The target is the polymerase beta nucleotidyltransferase domain-containing protein from bacteria.

Target sequence: MAVAVDTLLARRDEARRARRIALYAETRRRLREALAELVPGHRIWVFGSLTTPGRFNDRSDVDLALAEESQSISLGRLASELTERIGRPVDVVLLDRCRLRDRILRDGEQWTC

Starting minibinder: NSELDDLDSPESVARFRRRIRRRLRRRLKNRRLRKVLRQIRNYAEWSKEVWRESGGKPSPEALALLARIKSYVQELLALAAELEAAQ

In silico complex, binder last:
Amino acid sequence: MAVAVDTLLARRDEARRARRIALYAETRRRLREALAELVPGHRIWVFGSLTTPGRFNDRSDVDLALAEESQSISLGRLASELTERIGRPVDVVLLDRCRLRDRILRDGEQWTC
Amino acid sequence: NSELDDLDSPESVARFRRRIRRRLRRRLKNRRLRKVLRQIRNYAEWSKEVWRESGGKPSPEALALLARIKSYVQELLALAAELEAAQ
Repeated sequence: MAVAVDTLLARRDEARRARRIALYAETRRRLREALAELVPGHRIWVFGSLTTPGRFNDRSDVDLALAEESQSISLGRLASELTERIGRPVDVVLLDRCRLRDRILRDGEQWTC
Repeated sequence: NSELDDLDSPESVARFRRRIRRRLRRRLKNRRLRKVLRQIRNYAEWSKEVWRESGGKPSPEALALLARIKSYVQELLALAAELEAAQ
């Protein structure tokens, strides 16, 4: 039985999107667990592609803004420990020292750890 | 590559970071380059803390972090070469 080319392309596109959505969900789950351990009680903002289920992919970084500096872990160490736990680059900035502050507050997603 | 061979301590990483930023100063607006440089800085900060906690001796954890830094340095140099070829 032959399947039309349009149907094969549609199934491929659906599989690719399903993979991205699964990666998005798993990455967010791992990130929540890691943040709860490393910076409990801190307000953070997730921004960039990890806020959009269909756009986060195998090459995507994780972008975070921390509302307040932690007294127990430096920003660079936090970013690197998250990178090891997530398995991809994690960038962490201080919200009040970031040129993108207004965009992050508008378009980003606030998490409570 | 002599730059990789010289990365054996937090101090050597700090010297490399200063040198490479000067060398790449006209390309520092490139987002891919900046992201790799930030990873090197972040791991260097972690490495320095671990190194200090072990009394200035290279523990297995400190050496693993240096290996991670070397991996990012290799990525940085490859990206820099790519950008130079595109000019």

Nothing here was measured: every structure and every effect on binding is a computed prediction.

In the first variant, K35R+N42L+E53D, predicted recognition of the target was far poorer than in the starting design, which stayed the current lead. The binder's Lys35 and Glu53 had formed salt bridges with target Asp61 and Arg77, while its Asn42 lay against Gly76 and Ala79 and made a backbone hydrogen bond with Ser80. The replacements preserved both charges but altered their reach and removed the asparagine's amide. No reliable complex emerged, so the new contacts were unknown.

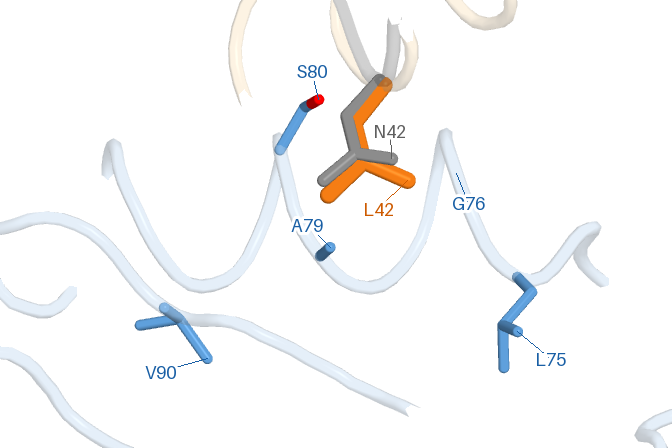
N42L overlaid on the earlier pose near Gly76, Ala79 and Ser80, with the old side chain gray, the new one orange and target residues blue. Here and below, any dashes link polar atoms that lie close in one sampled model; the text follows the consensus of the predictions, so the two can differ.

Note on R68K+A80I, in round two: predicted binding fell sharply. Both sites were on the binder's third helix. Lys68 kept the arginine's salt bridge to target Glu84, and binder position 80 had no lasting contact before or after. The contacts did not explain the loss.

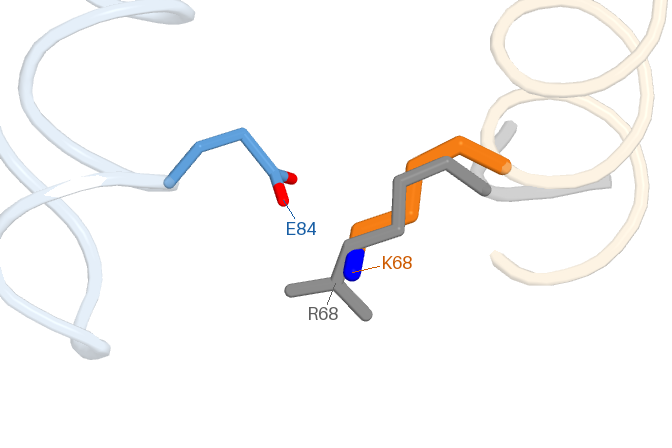
R68K with target Glu84.

Round three's K35E+Y43W+E45D greatly reduced modelled target engagement and left the binding mode uncertain. The binder's Tyr43 had rested on target Ser80 and Glu84, hydrogen-bonding to the latter, and its Glu45 had hydrogen-bonded to Ser74 and the Gly76 backbone. Tryptophan lacks tyrosine's hydroxyl, aspartate is shorter than glutamate, and Glu35 would bring negative charge toward target Asp61. Any of these could have hurt.

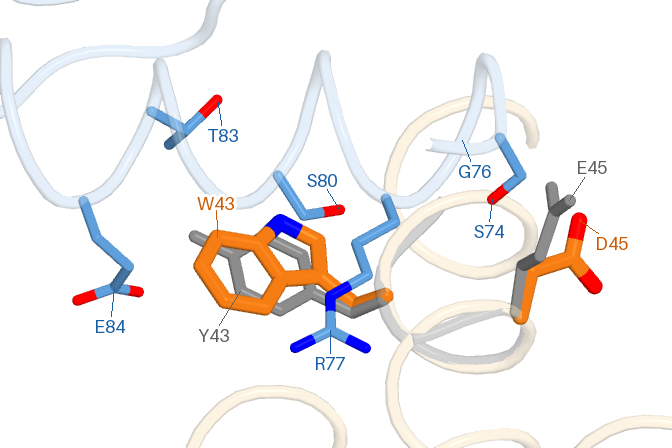
Y43W+E45D overlaid on the earlier pose near target Ser74, Gly76, Ser80 and Glu84.

With E45D+E53I, the binder was expected to bind far less avidly, and it could not be placed reliably. Isoleucine could not reproduce Glu53's salt bridge to target Arg77, and the shorter Asp45 may have struggled to reach target Ser74 and Gly76.

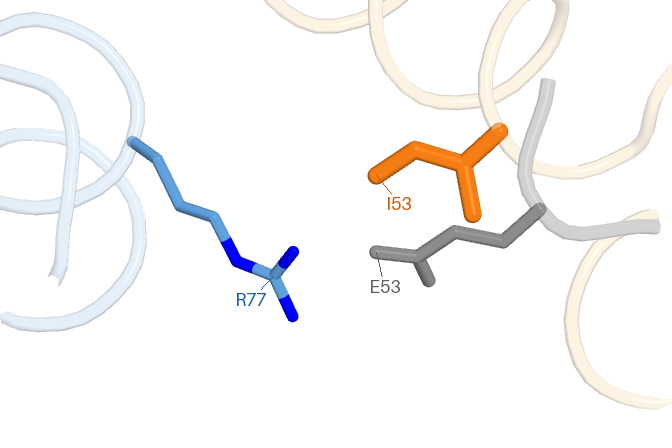
E53I overlaid on the earlier pose beside target Arg77.

In round five's K35I+E53M+R68A variant, computed recognition was much poorer than in the current lead. Uncharged side chains replaced those that had paired with target Asp61, Arg77 and Glu84. Losing these salt bridges together plausibly explained why no convincing complex formed, though their separate contributions remained unknown.

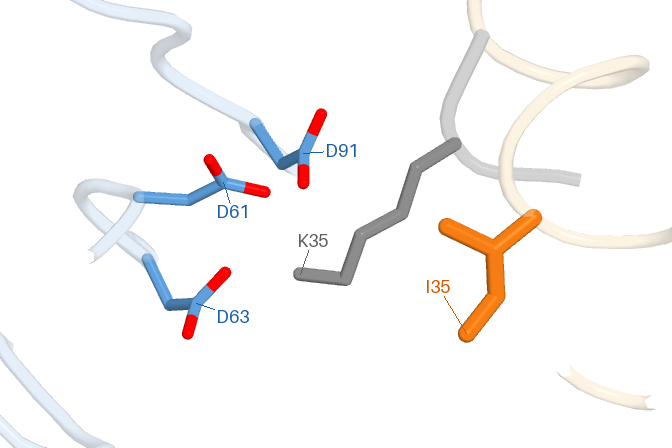
K35I overlaid on the earlier pose near target Asp61, Asp63 and Asp91.

Round six brought N42Y+E61A, and predicted binding went down steeply. The binder's Tyr42 still lay against target Gly76 and Ala79 and retained the backbone hydrogen bond with Ser80, while binder position 61 had no steady contact in either form. The ring may have been too bulky so close to the target's helix, but the contacts showed no clear cause.

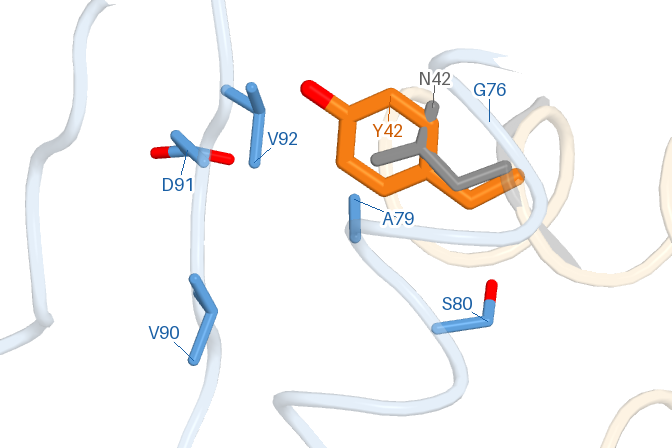
N42Y with target Gly76, Ala79 and Ser80.

The effect of K35N+N42H+Y43H on modelled engagement was a large reduction, with no trustworthy pose. Neutral Asn35 gave up the salt bridge to target Asp61. Histidine is bulkier than the binder's Asn42 and shorter than its Tyr43, so the replacements may also have spoiled the fit around target Ser80 and Glu84.

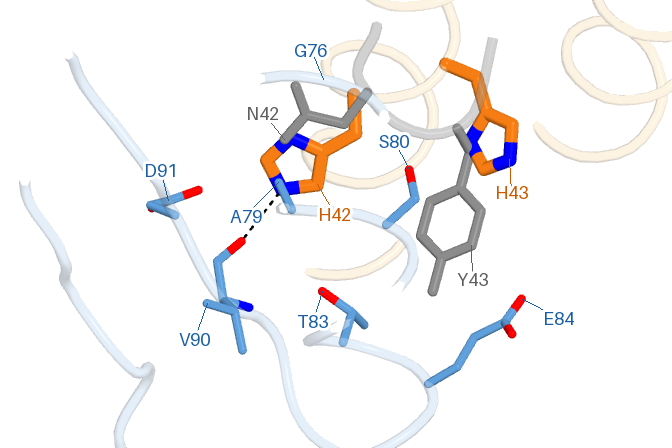
N42H+Y43H near target Gly76, Ala79, Ser80 and Glu84.

With K35M+Q39V+E45Y in round eight, the binder was predicted to hold the target far more weakly, and its placement was unresolved. Binder Gln39 had only grazed target Thr83 and the stretch from Pro89 to Asp91. The other replacements seemed likelier causes: methionine removed the charge facing target Asp61, and tyrosine put a large ring where a carboxylate had met Ser74 and Gly76.

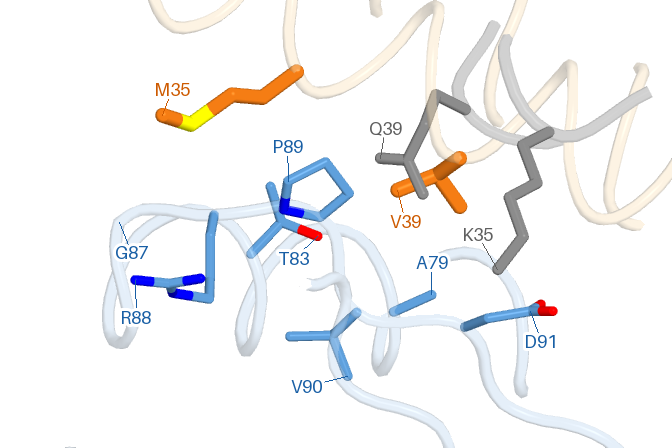
Q39V+K35M near target Thr83, Pro89, Val90 and Asp91.

In the W46K+E49Q variant, predicted recognition was poorer than in the current lead. The binder's Trp46 had spread across target Arg77, Ser80, Glu81 and Glu84. Lys46 gained a salt bridge to Glu81 but leaned on the similarly charged Arg77. Gln49 hydrogen-bonded to Arg77, giving up Glu49's salt bridge there and its hydrogen bond to target Ser74.

The changes spread further. Binder residues 42 and 43 lost their backbone hydrogen bonds with Ser80, and Glu45 no longer packed against Gly76. The binder's Arg31 picked up target Asp63 and Leu100, while its Arg34 approached another positive charge, target Arg99. The new contacts apparently could not make up for those lost.

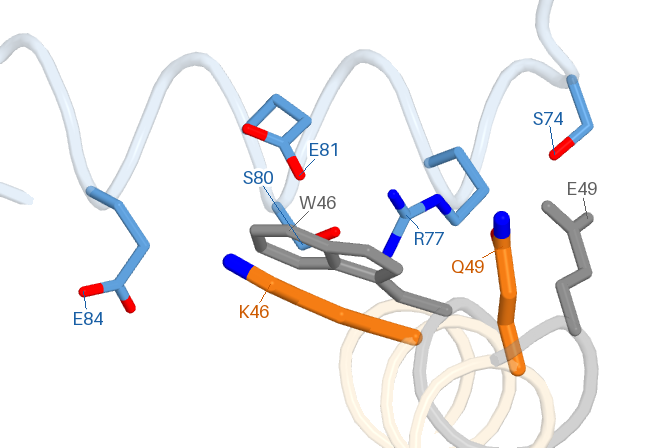
W46K+E49Q with target Ser74, Arg77, Ser80, Glu81 and Glu84.

Note on round ten's N42S+E45D+W46Y: computed binding dropped a long way, and no dependable complex emerged. Each replacement kept some of the original chemistry in a smaller side chain. Together they may have left gaps along the target surface from Ser74 to Glu84.

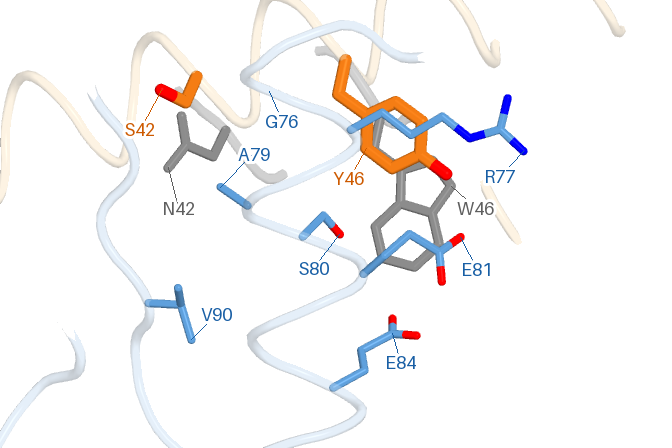
W46Y+N42S near target Gly76, Arg77, Ser80 and Glu84.

K35E+Y43Q+R68L cut modelled engagement severely, leaving the binder's position in doubt. Target Glu84 stood to lose both the Tyr43 ring and its Arg68 charge partner, while binder Glu35 could repel target Asp61.

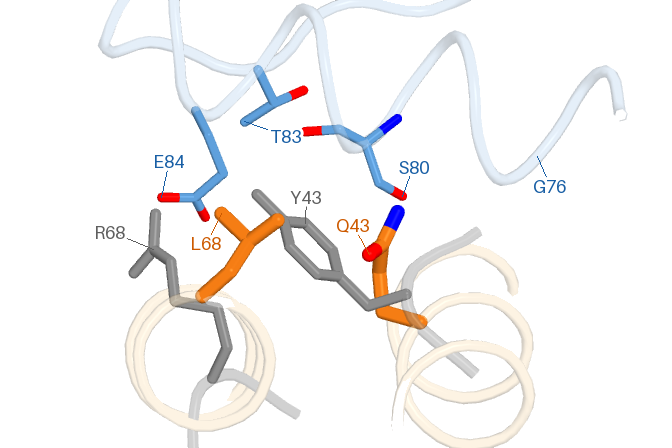
Y43Q+R68L overlaid on the earlier pose near target Ser80, Thr83 and Glu84.

With R38W+W46N in round twelve, the binder was expected to bind much less avidly, and no pose was convincing. Its Arg38 had lain against target Asp91, an acidic neighbor better suited to arginine than to a neutral ring. Asparagine, meanwhile, was probably too small to cover the helical surface beneath the binder's Trp46.

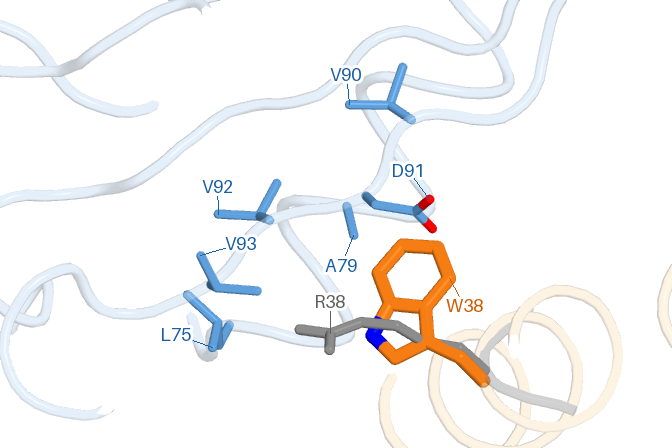
R38W overlaid on the earlier pose near target Val90, Asp91 and Val92.

In the K35I+W46F variant, computed recognition was far below the current lead's, again without a reliable complex. Phenylalanine kept a ring at binder position 46, though one smaller than the indole that had spanned target Arg77 to Glu84. Because Ile35 also removed the charge paired with target Asp61, phenylalanine could not be judged alone.

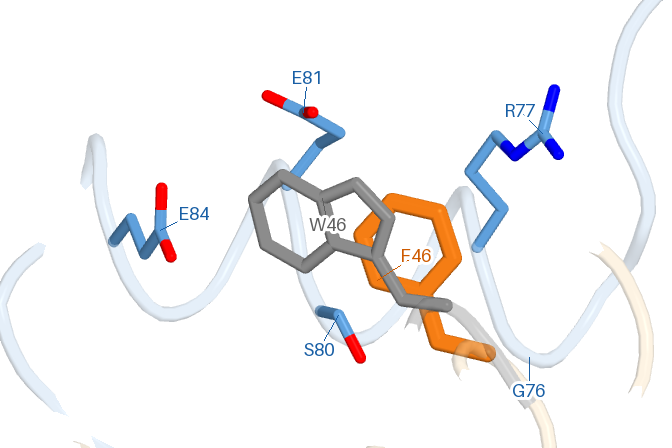
W46F near target Arg77, Ser80, Glu81 and Glu84.

Note on K29R+E75R, in round fourteen: predicted binding went up, and this variant became the current lead. Neither binder position, 29 in a loop or 75 in the third helix, touched the target steadily before or after. The only new contact was binder Glu45 settling against target Ser74. Added positive charge might have suited the target's acidic patches, or the binder might have shifted subtly, but the contacts offered little explanation.

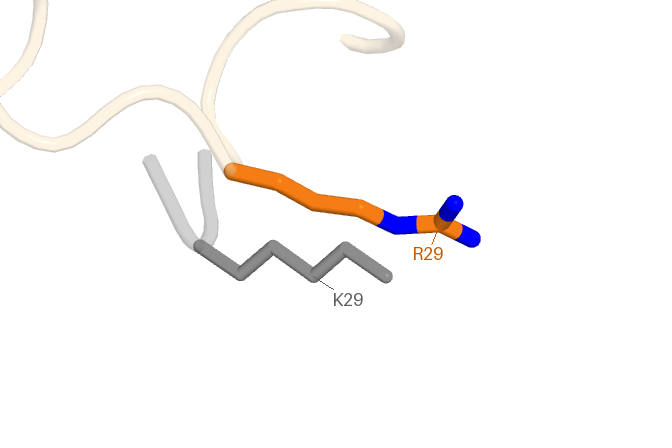
K29R, with no target residue close enough to be drawn.

Added to that lead, Q39S+N42I+E53H greatly reduced modelled engagement and gave no credible pose. The binder's Gln39 had been resting on target Pro89, which serine might not reach. Branched Ile42 may have fitted badly against target Gly76 and Ala79, and mostly neutral histidine was a poor substitute for Glu53 opposite target Arg77.

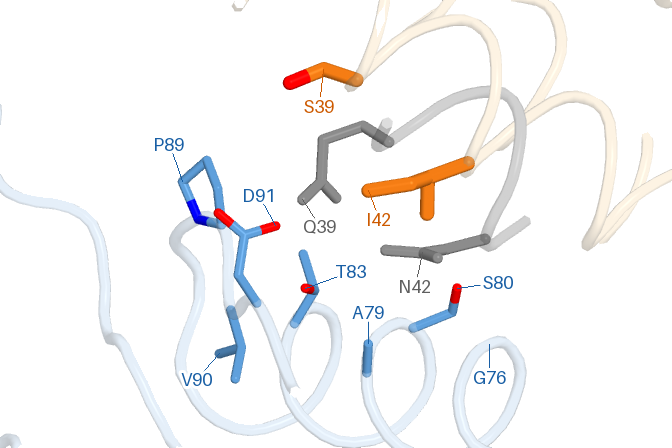
N42I+Q39S overlaid on the earlier pose near target Gly76, Ala79, Ser80 and Pro89.

With S54N+S71G+Y72K in round sixteen, the binder was predicted to bind far more avidly, and all three replacements joined K29R+E75R in the current lead. The binder's Tyr72 had only brushed target Thr83, whereas Lys72 formed a salt bridge with Glu84. Binder positions 54 and 71 had no steady contacts before or after. Putting a long, positive side chain within reach of that acid was the likeliest source of the gain, although Y72K was never tested alone.

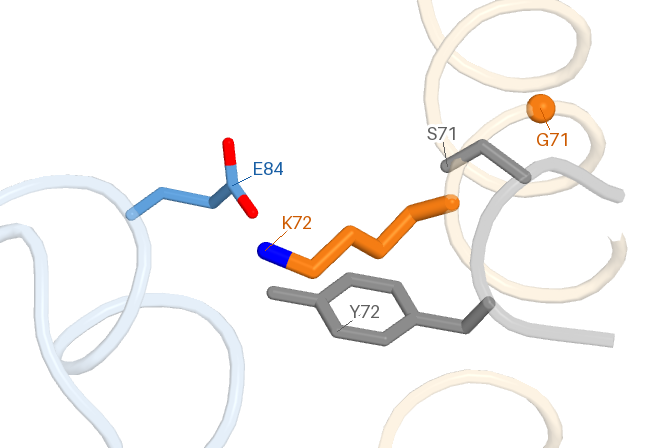
Y72K+S71G with target Glu84, the old binder overlaid on the new pose.

In the N42L+E49Q variant, predicted recognition was far poorer than in the current lead, and the binding mode was unresolved. Leucine removed the polar amide beside target Gly76 and Ala79, while glutamine removed the charge that Glu49 had offered target Arg77. Both replacements had appeared in earlier losing variants, but always with others, so neither could be singled out.

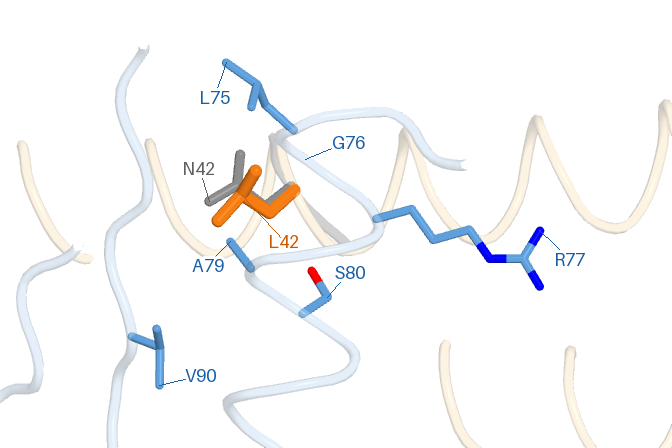
N42L overlaid on the earlier pose near target Gly76, Ala79 and Ser80.

The best design overall was therefore the round sixteen variant, carrying K29R+S54N+S71G+Y72K+E75R. Its predicted binding was far better than at the start, and its interface was modelled with confidence. Binder Arg38 now formed a salt bridge with target Asp91, and Lys72 had taken Arg68's place as the charge partner of target Glu84.

Final sequence: NSELDDLDSPESVARFRRRIRRRLRRRLRNRRLRKVLRQIRNYAEWSKEVWRENGGKPSPEALALLARIKGKVQRLLALAAELEAAQ

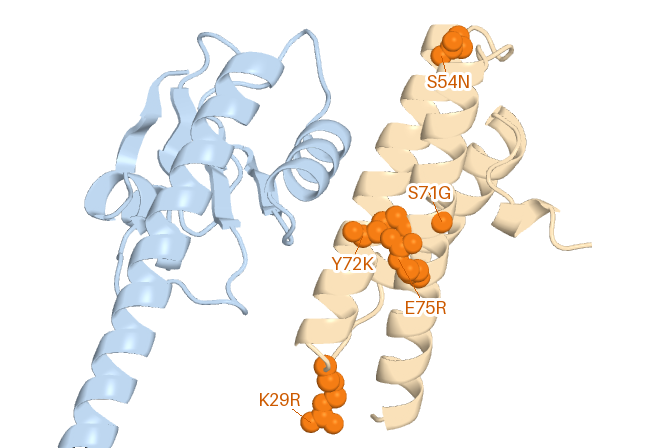
The final complex, with the target pale blue, the binder pale orange and side chains that differ from the start shown as orange spheres.

For this target, the predictions favor laying the binder's second helix along the surface from Ser74 to Glu84 and keeping its central residues. These are compact, polar Asn42 against target Gly76 and Ala79, Tyr43 with its ring and hydroxyl at Ser80 and Glu84, and broad Trp46 across Arg77 to Glu84. They also favor full-length glutamates at binder position 45, for target Ser74 and Gly76, and at 49 and 53, for target Arg77.

Around that center, the favored binder has Gln39 against target Pro89 and long, positive side chains at 35, 38 and 72, facing target Asp61, Asp91 and Glu84. The predictions argue against neutralizing or reversing these charges, shortening the glutamates, shrinking Trp46 or crowding position 42, although every variant combined replacements and no single preference was isolated. The predicted gains came from leaving the central contacts intact and changing residues at or beyond the edge of the interface.